# Case study: a minibinder for a MoaD/ThiS family protein

The target is a MoaD/ThiS family protein from Planctomycetia.

Target sequence: MAGPEVPDPATAGNEPRPPRVHVELFGVPRLRAGASRLAVEAADIGEALRALSRACPALLGSVLSSEGSLRPAYTLNINGQRFATDPSTPLRDGDSLIVLAVDVGG

Starting binder: MEEEIIEKILKKLGVTEEEDPDAYEVVRAVLRIFIKSGGSSENIKKFLKQLEKKETEQSKRIVRLARVAMSILQELAQ

Predicted structure:
Amino acid sequence: MAGPEVPDPATAGNEPRPPRVHVELFGVPRLRAGASRLAVEAADIGEALRALSRACPALLGSVLSSEGSLRPAYTLNINGQRFATDPSTPLRDGDSLIVLAVDVGG
Amino acid sequence: MEEEIIEKILKKLGVTEEEDPDAYEVVRAVLRIFIKSGGSSENIKKFLKQLEKKETEQSKRIVRLARVAMSILQELAQ
């Protein structure tokens, strides 16, 4: 009886790729950031907002809180499909995250 | 192409960045969302209702402009 060969359990050196999300900015966020669009790596809204705060510190204190959370004057739209603000909301590679003000004129 | 259509709609509505930068940018964002949704208006209608609840003259104006803008875009996309 020939013994079976055990497959090598070698771990592949693959790095899991975090989702690449496109943040789209309009109005005050666009002006403060100096960009209408930027890409960040994030698996959920919370990560996206933290990445946004690092890429665009000028948004802290206006669009984002000092901790990097979204201020209540703003909301997010995912892919034109739904509005969401819960930081645990999952994001996928290629998602568009559109930042909108919910409090204007004032 | 998408930016060109959005700019034509803003011009038709008489909304300029110089005269009303808040309205200009919010209407642009609404049209962008509408396009990315494939023309579905349900999520945008909920957003506009929330914005309208602010009950300022500016928010009412922006909501009215956004609704007209979406109607124009829908006609052009047909």

All structures and outcomes here are computed, not measured: each change was judged by comparing the interface scores a structure prediction model gave before and after it, and whether any of these designs really binds is unknown.

## 1. S59->L

The parent sequence, meaning the best design so far, is for now the starting binder. Its S59, on helix 4, makes only slight contact with the target's V104. The change swaps this small polar residue for a larger, greasy leucine.

What is modeled in this case is S59->L, and it appears to impair binding to the target. The parent sequence stays as it was. The binder settles in a different pose, in which L59 has no lasting contact with the target. The added greasy surface probably finds no partner here.

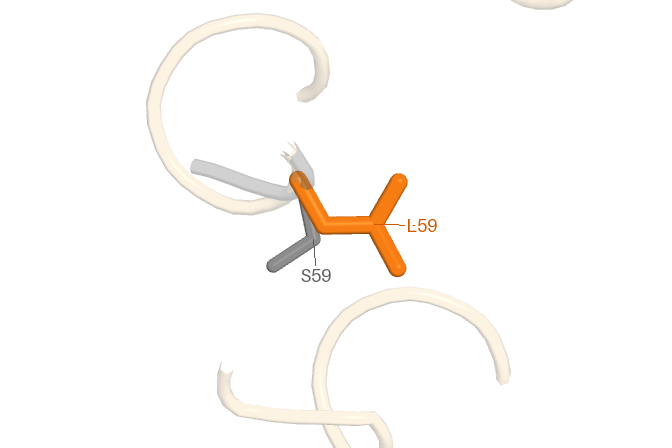
S59->L, with the old side chain in gray and the new one in orange, the old binder laid onto the new pose; target residues would be blue, but none is close enough to be drawn. In every panel, a dashed line is a polar contact in that particular model; the text follows the consensus of the predictions, so the two can differ.

## 2. K54->R

K54, on helix 3 of the binder, lies against the target's D103. Arginine keeps the positive charge in a different side chain.

Binding of the binder after K54->R is predicted to be on par with that of the parent sequence, so the change is not carried forward. R54 forms a salt bridge with the target's D103. Since the charge is the same before and after, little may have been gained overall.

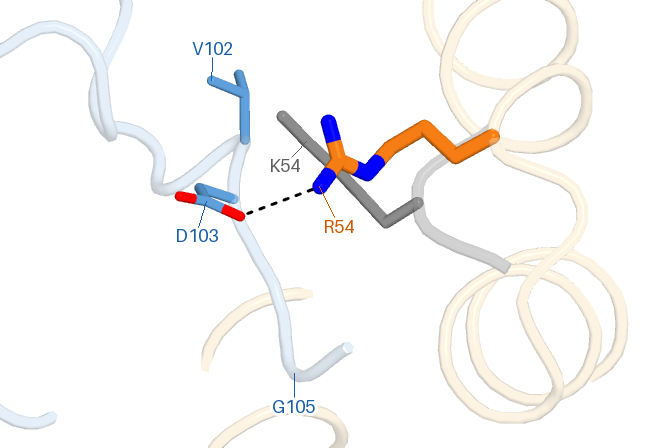
K54->R beside the target's V102, D103 and G105.

## 3. K36->L and K54->Q

On helix 2, the binder's K36 rests on the target's N79 and hydrogen-bonds to S96. On helix 3, K54 again lies against D103. Both lysines are replaced, one by a greasy residue and one by a neutral polar one.

When you put K36->L and K54->Q into the binder, predicted affinity for the target rises by a large margin, and both changes enter the parent sequence. L36 now covers the target's N79 and I98, while the side chain of Q54 hydrogen-bonds to the backbone of V102 and V104. The binder's Q58 loses its contact with G105. A leucine plausibly suits I98 better than a charged lysine does, but the two changes were made together and the gain cannot be divided between them.

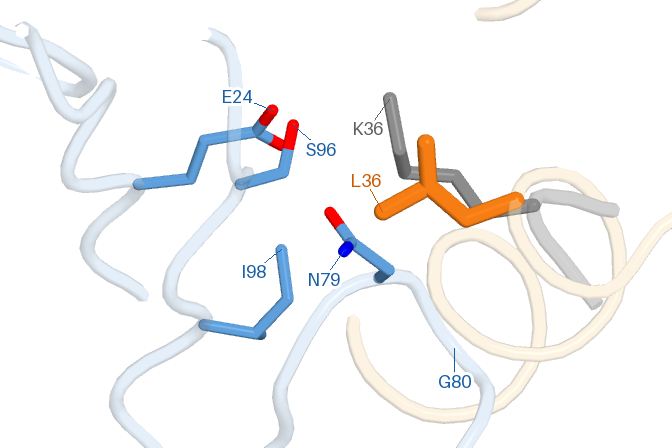
K36->L beside the target's E24, N79, G80, S96 and I98.

## 4. A29->E and I33->Q

Both residues sit on helix 2 of the binder. A29 touches the target's F26 and L100; I33 reaches N77, G80, F83, I98 and L100. The changes put a charged residue and a polar one in these places.

The likely effect of A29->E and I33->Q is that binding gets much weaker, and neither is kept. The predicted pose shifts, and neither new residue holds a steady contact with the target. Charge and polarity are probably a poor match for greasy residues such as F26, L100 and I98.

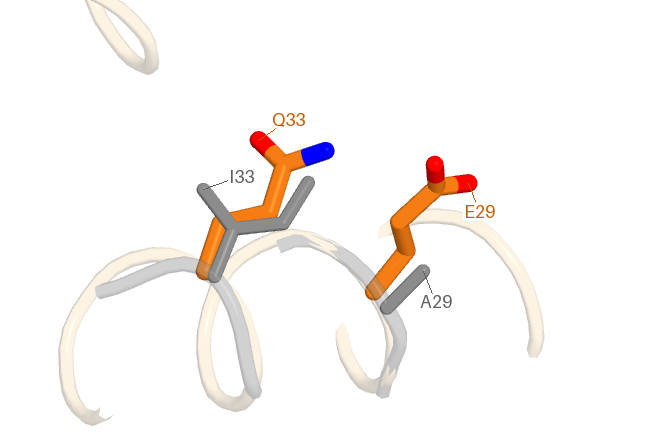
A29->E and I33->Q, the old binder laid onto the new pose, with no target residue close enough to be drawn.

## 5. L36->F and S59->I

L36, gained in step 3, covers the target's N79 and I98. S59 still only grazes V104. One change puts a bulky aromatic ring on helix 2, the other a greasy side chain on helix 4.

What is modeled in this case is L36->F with S59->I, and the pair appears to impair binding to the target severely. The parent sequence is unchanged. The pose moves, and neither F36 nor I59 keeps a steady contact. Phenylalanine may be too bulky where leucine fits, though the pair does not show which change does the harm.

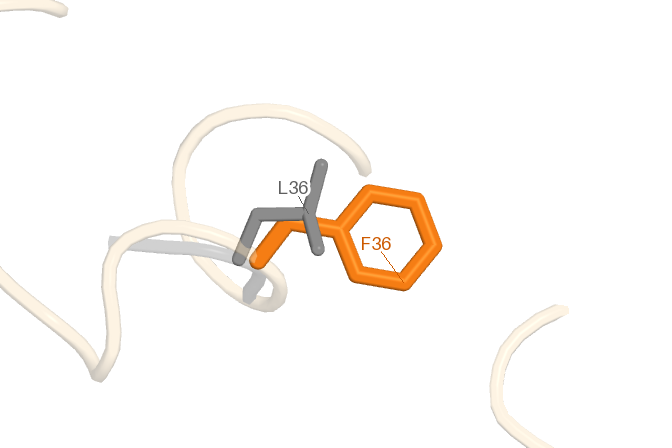
L36->F, the old binder laid onto the new pose, with no target residue close enough to be drawn.

## 6. E25->F and I44->W

E25, on helix 2, forms a salt bridge with the target's R30, and its side chain hydrogen-bonds to the backbone of G27, which it also touches. I44, on helix 3, has slight contact with F83. Both become large aromatics.

Binding of the binder after E25->F and I44->W is predicted to be far worse than that of the parent sequence, which stays in place. F25 lies against the target's F26, G27 and R30, but W44 finds no steady partner. Nearby, A29 loses F26 and L100, and I33 loses N77. Losing the negative charge opposite R30 is one likely cost.

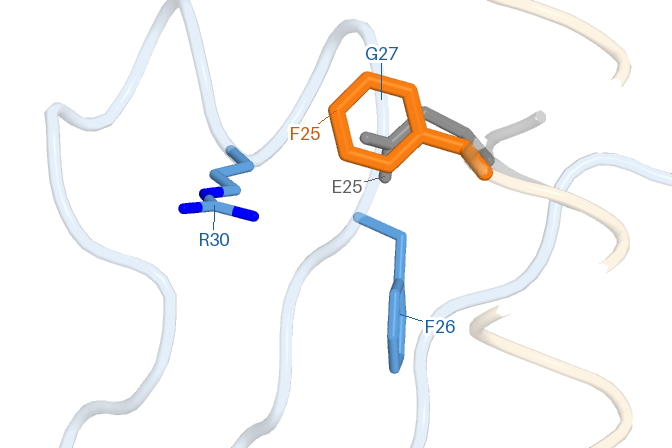
E25->F beside the target's F26, G27 and R30.

## 7. A29->M and F47->V

A29 touches the target's F26 and L100 from helix 2. F47, on helix 3, covers F83, L100 and V102. Here the small residue grows and the large one shrinks.

When you put A29->M and F47->V into the binder, predicted affinity for the target falls sharply, and the parent sequence stands. M29 keeps the contacts with F26 and L100, but V47 has only slight ones with F83, L100 and V104. I33 also loses N77, F83 and L100. Valine is probably too small to replace the phenylalanine, though the methionine may share the blame.

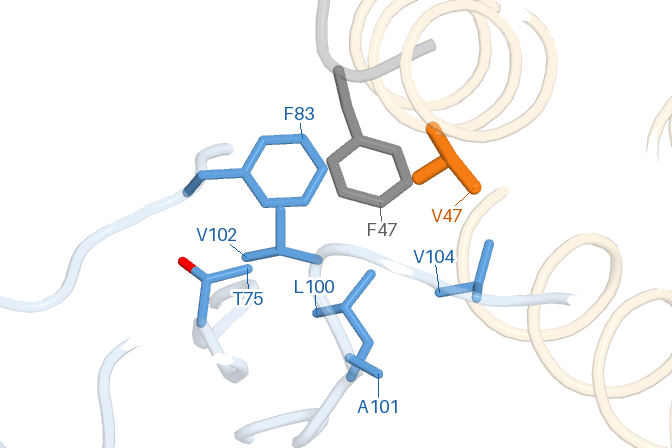
F47->V beside the target's T75, F83, L100, A101, V102 and V104.

## 8. Q58->T

Q58, on helix 4 of the binder, rests on the target's V104. Threonine is shorter, though still polar.

The likely effect of Q58->T is that binding gets weaker, so glutamine stays. T58 has only slight contact with V104, and the hydrogen bond from Q54 to the backbone of V104 disappears as well. The shorter side chain probably covers less of the target.

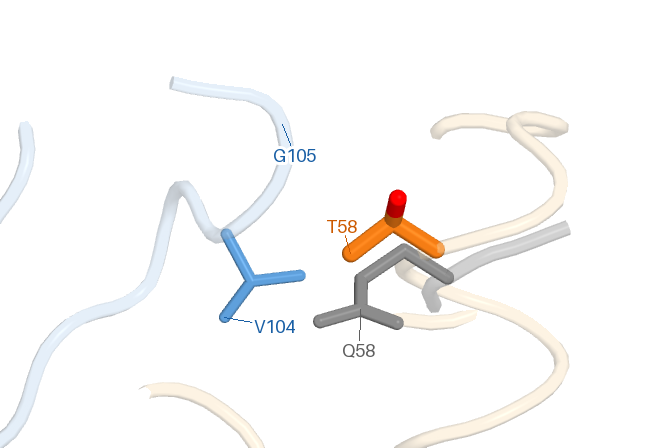
Q58->T beside the target's V104 and G105.

## 9. I33->F and L36->T

I33 touches the target's N77, G80, F83, I98 and L100, and L36 covers N79 and I98. Both are on helix 2. The first becomes a larger aromatic, the second a smaller polar residue.

What is modeled in this case is I33->F with L36->T, and the pair appears to impair binding to the target badly. Neither is adopted. The pose changes, and both new residues lack steady contacts. Threonine offers less greasy surface than leucine, which may contribute, but the two effects cannot be separated.

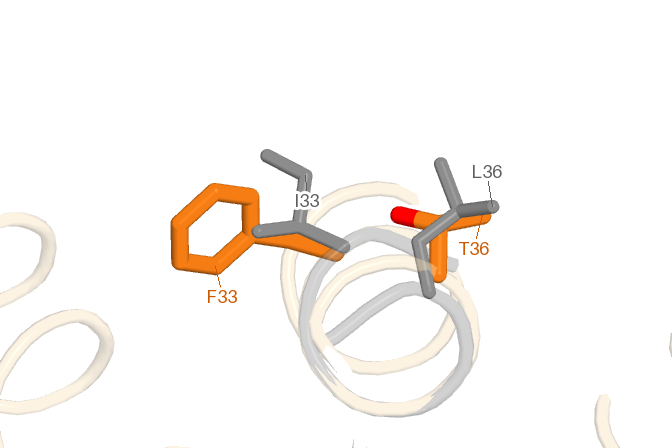
I33->F and L36->T, the old binder laid onto the new pose, with no target residue close enough to be drawn.

## 10. E17->Q

E17 lies in a loop of the binder and forms a salt bridge with the target's R30. Glutamine is nearly the same size but has no charge.

Binding of the binder after E17->Q is predicted to be worse than that of the parent sequence, which keeps its glutamate. Q17 only just reaches R30. With size almost constant and nothing else changed, the lost negative charge is the likely reason.

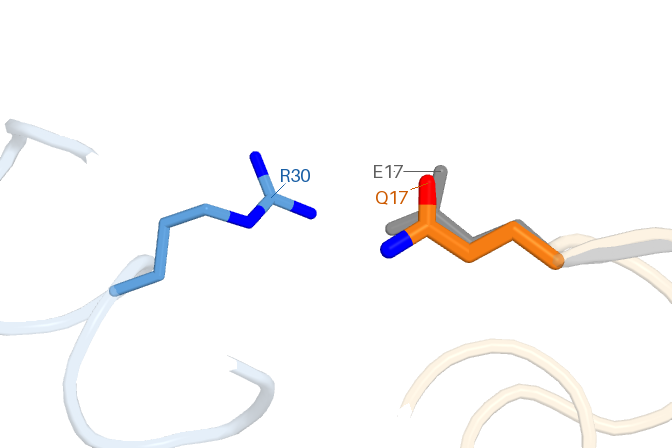
E17->Q beside the target's R30.

## 11. P21->F

P21, on helix 2 of the binder, has no steady contact with the target. The change brings in a large aromatic side chain.

When you put P21->F into the binder, predicted affinity for the target rises, and F21 joins the parent sequence. It lies against the target's G27, V28 and L31, adding contacts where there were none. Its greasy ring probably suits V28 and L31.

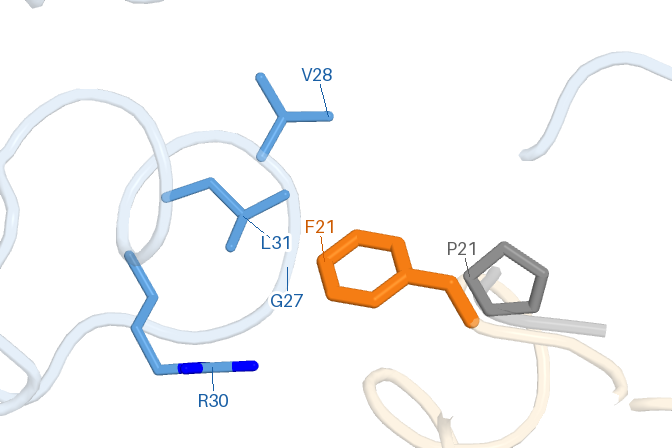
P21->F beside the target's G27, V28, R30 and L31.

## 12. I44->T and F47->A

Both residues are on helix 3. I44 has slight contact with the target's F83, while F47 covers F83, L100 and V102. Both side chains become smaller.

The likely effect of I44->T and F47->A is that binding gets much weaker, and the parent sequence is kept. A47 touches only F83, T44 touches nothing steadily, and A29 loses L100. New contacts elsewhere, including Q54 with D103, do not make up for this. The lost bulk at position 47 is a plausible cause.

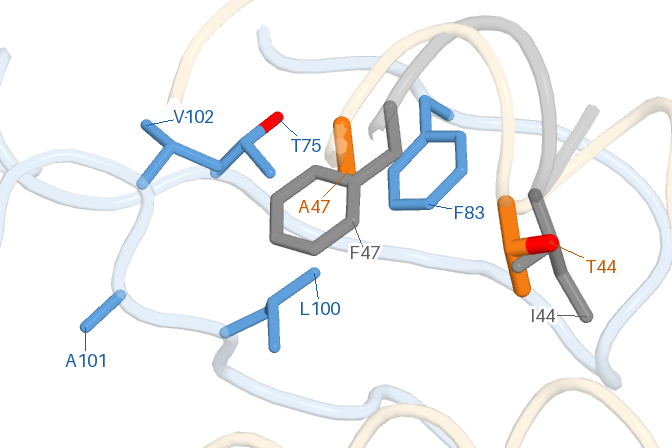
I44->T and F47->A beside the target's T75, F83, L100, A101 and V102.

## 13. E25->Y and I44->V

E25 pairs with the target's R30 and hydrogen-bonds through its side chain to the backbone of G27. I44 still just touches F83. The changes bring an aromatic with a polar hydroxyl to helix 2 and a slightly smaller greasy residue to helix 3.

What is modeled in this case is E25->Y with I44->V, and the pair appears to impair binding to the target. Neither is carried forward. Y25 lies against F26, G27 and R30, and V44 keeps the slight contact with F83. The salt bridge between E17 and R30 is lost too. As in step 6, missing negative charge near R30 probably matters.

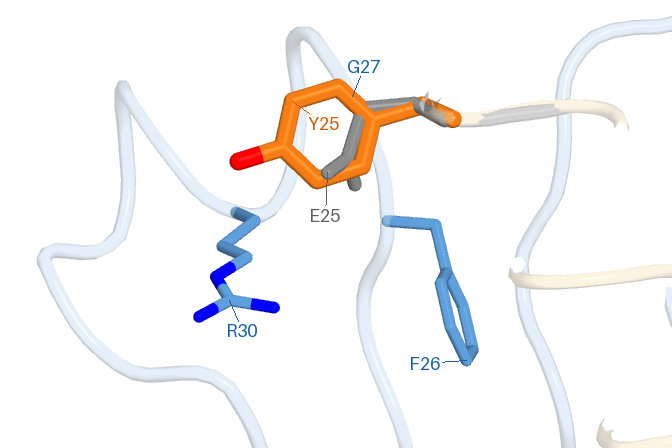
E25->Y beside the target's F26, G27 and R30.

## 14. N43->A and Q50->R

On helix 3, N43 hydrogen-bonds to the target's N77 and, through its side chain, to the backbone of G80; it also touches Q81 and F83. Q50, on the same helix, has no steady contact. One change trims a side chain, the other adds a positive charge.

Binding of the binder after N43->A and Q50->R is predicted to be better than that of the parent sequence, and both changes are carried forward. A43 keeps only F83, while R50 gains V102. The contacts do not readily explain a gain that comes with two lost hydrogen bonds, and neither change can be credited alone.

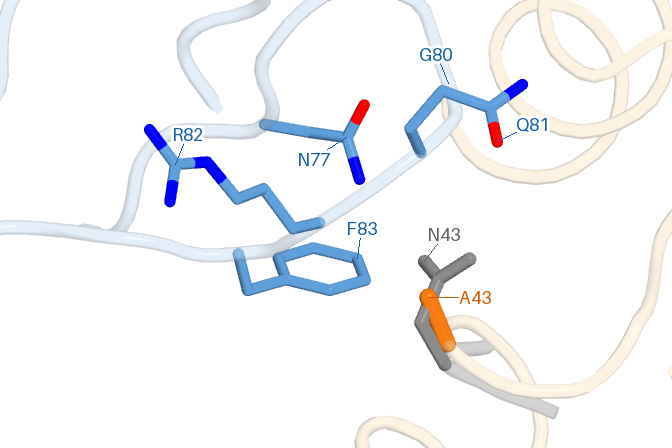
N43->A beside the target's N77, G80, Q81, R82 and F83.

## 15. F21->Y and I33->Y

F21, gained in step 11, lies against the target's G27, V28 and L31. I33 touches N77, G80, F83, I98 and L100. Both helix 2 residues become tyrosine.

When you put F21->Y and I33->Y into the binder, predicted affinity for the target drops steeply, and the parent sequence remains. The model offers no pose firm enough for new contacts to be read. A bulky, partly polar tyrosine may not suit the place of I33, but this remains a guess.

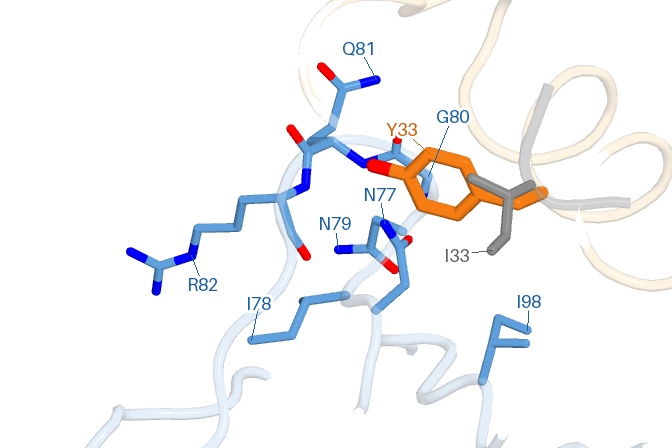
I33->Y, the variant laid onto the earlier design's pose, beside the target's N77, I78, N79, G80, Q81, R82 and I98.

## 16. I33->F and A43->I

I33 has the same five target contacts as before, and A43 touches F83. Both residues are exchanged for larger greasy ones.

The likely effect of I33->F and A43->I is that binding gets far weaker, so neither is kept. F33 retains N77, G80, F83 and L100 but loses I98; I43 touches Q81 and F83. Around them, F21 loses V28, A29 loses L100 and F47 loses T75. The extra bulk probably disturbs its neighbors.

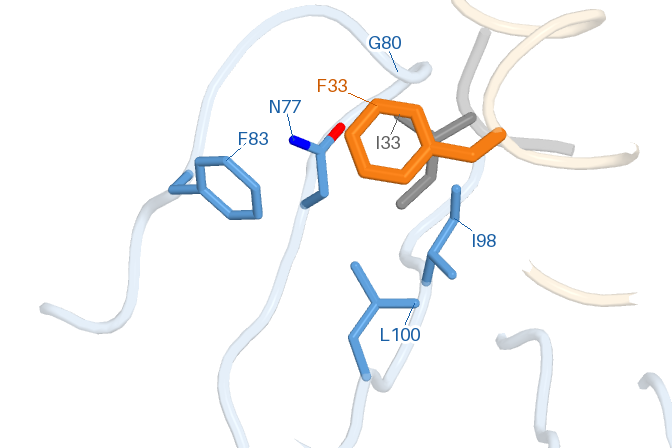
I33->F beside the target's N77, G80, F83, I98 and L100.

## 17. R28->W and R32->Q

Both arginines are on helix 2 and lie against the target's F26. R28 is close to the like-charged R30. R32 forms a salt bridge with E24 but is near the like-charged R37. The changes remove both positive charges.

What is modeled in this case is R28->W with R32->Q, and the pair appears to impair binding to the target greatly. The parent sequence keeps both arginines. No trustworthy pose emerges, so new contacts cannot be described. The loss of R32's charge opposite E24 may be part of the reason.

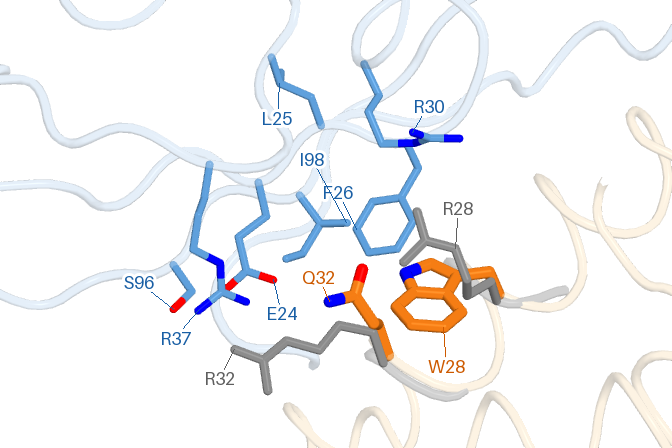
R28->W and R32->Q, the variant laid onto the earlier design's pose, beside the target's E24, L25, F26, R30, R37, S96 and I98.

## 18. E17->F and I44->Q

E17, in the loop, forms its salt bridge with the target's R30, and I44, on helix 3, slightly touches F83. An aromatic replaces the charge, and a polar residue replaces the greasy one.

Binding of the binder after E17->F and I44->Q is predicted to be much worse than that of the parent sequence, which is again retained. Neither new residue holds a steady contact. F21 loses V28, A29 loses L100 and I33 loses F83. The missing charge opposite R30 is a likely contributor, in keeping with step 10.

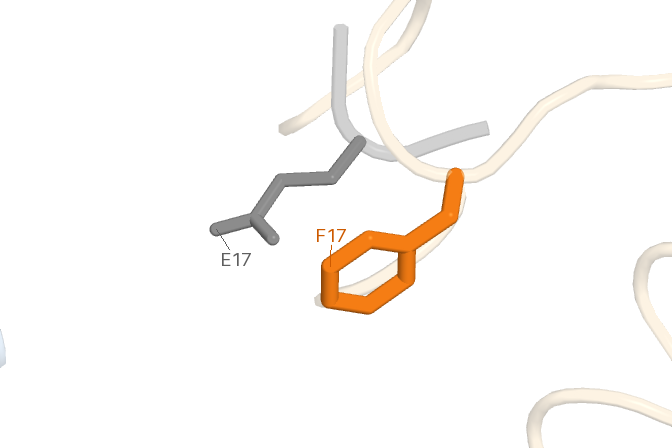
E17->F, the old binder laid onto the new pose, with no target residue close enough to be drawn.

## What this target wants from a binder

The best design carries K36->L, K54->Q, P21->F, N43->A and Q50->R, and its predicted binding is far better than that of the starting binder.

Final binder: MEEEIIEKILKKLGVTEEEDFDAYEVVRAVLRIFILSGGSSEAIKKFLKRLEKQETEQSKRIVRLARVAMSILQELAQ

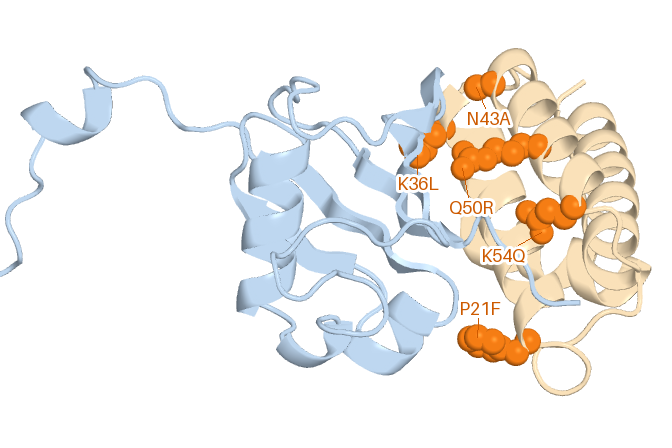
The whole final complex, with the target in pale blue, the binder in pale orange, and the side chains that differ from the start as orange spheres.

The predictions favor a greasy center with charged residues beside it. At the center, I33 and A29 on helix 2 and F47 on helix 3 meet the target's F26, F83, I98 and L100. They favor isoleucine at 33, a small residue at 29 and a full phenylalanine at 47. Every replacement tried there fares far worse, though always alongside a second change. Leucine at 36 looks suitable for N79 and I98, while phenylalanine and threonine appear only in losing pairs.

Near the target's R30, the predictions favor negative charge. E17->Q, tested alone, weakens predicted binding, and both aromatic replacements of E25 occur in weaker pairs. R32, opposite E24, is best left positive, although it was changed only together with R28.

At position 21, phenylalanine earns its place alone, by covering V28 and L31. Alanine at 43 and arginine at 50 are favored only as a pair. Lysine and arginine do equally well at 54, and glutamine entered with L36.

What to avoid is polarity or excess bulk at the center, loss of charge facing R30, and trimming Q58. Greasy residues at 59 are also unpromising: leucine alone weakens predicted binding. I44 touches little, yet all four of its replacements sit in losing pairs, so keeping it is the cautious choice.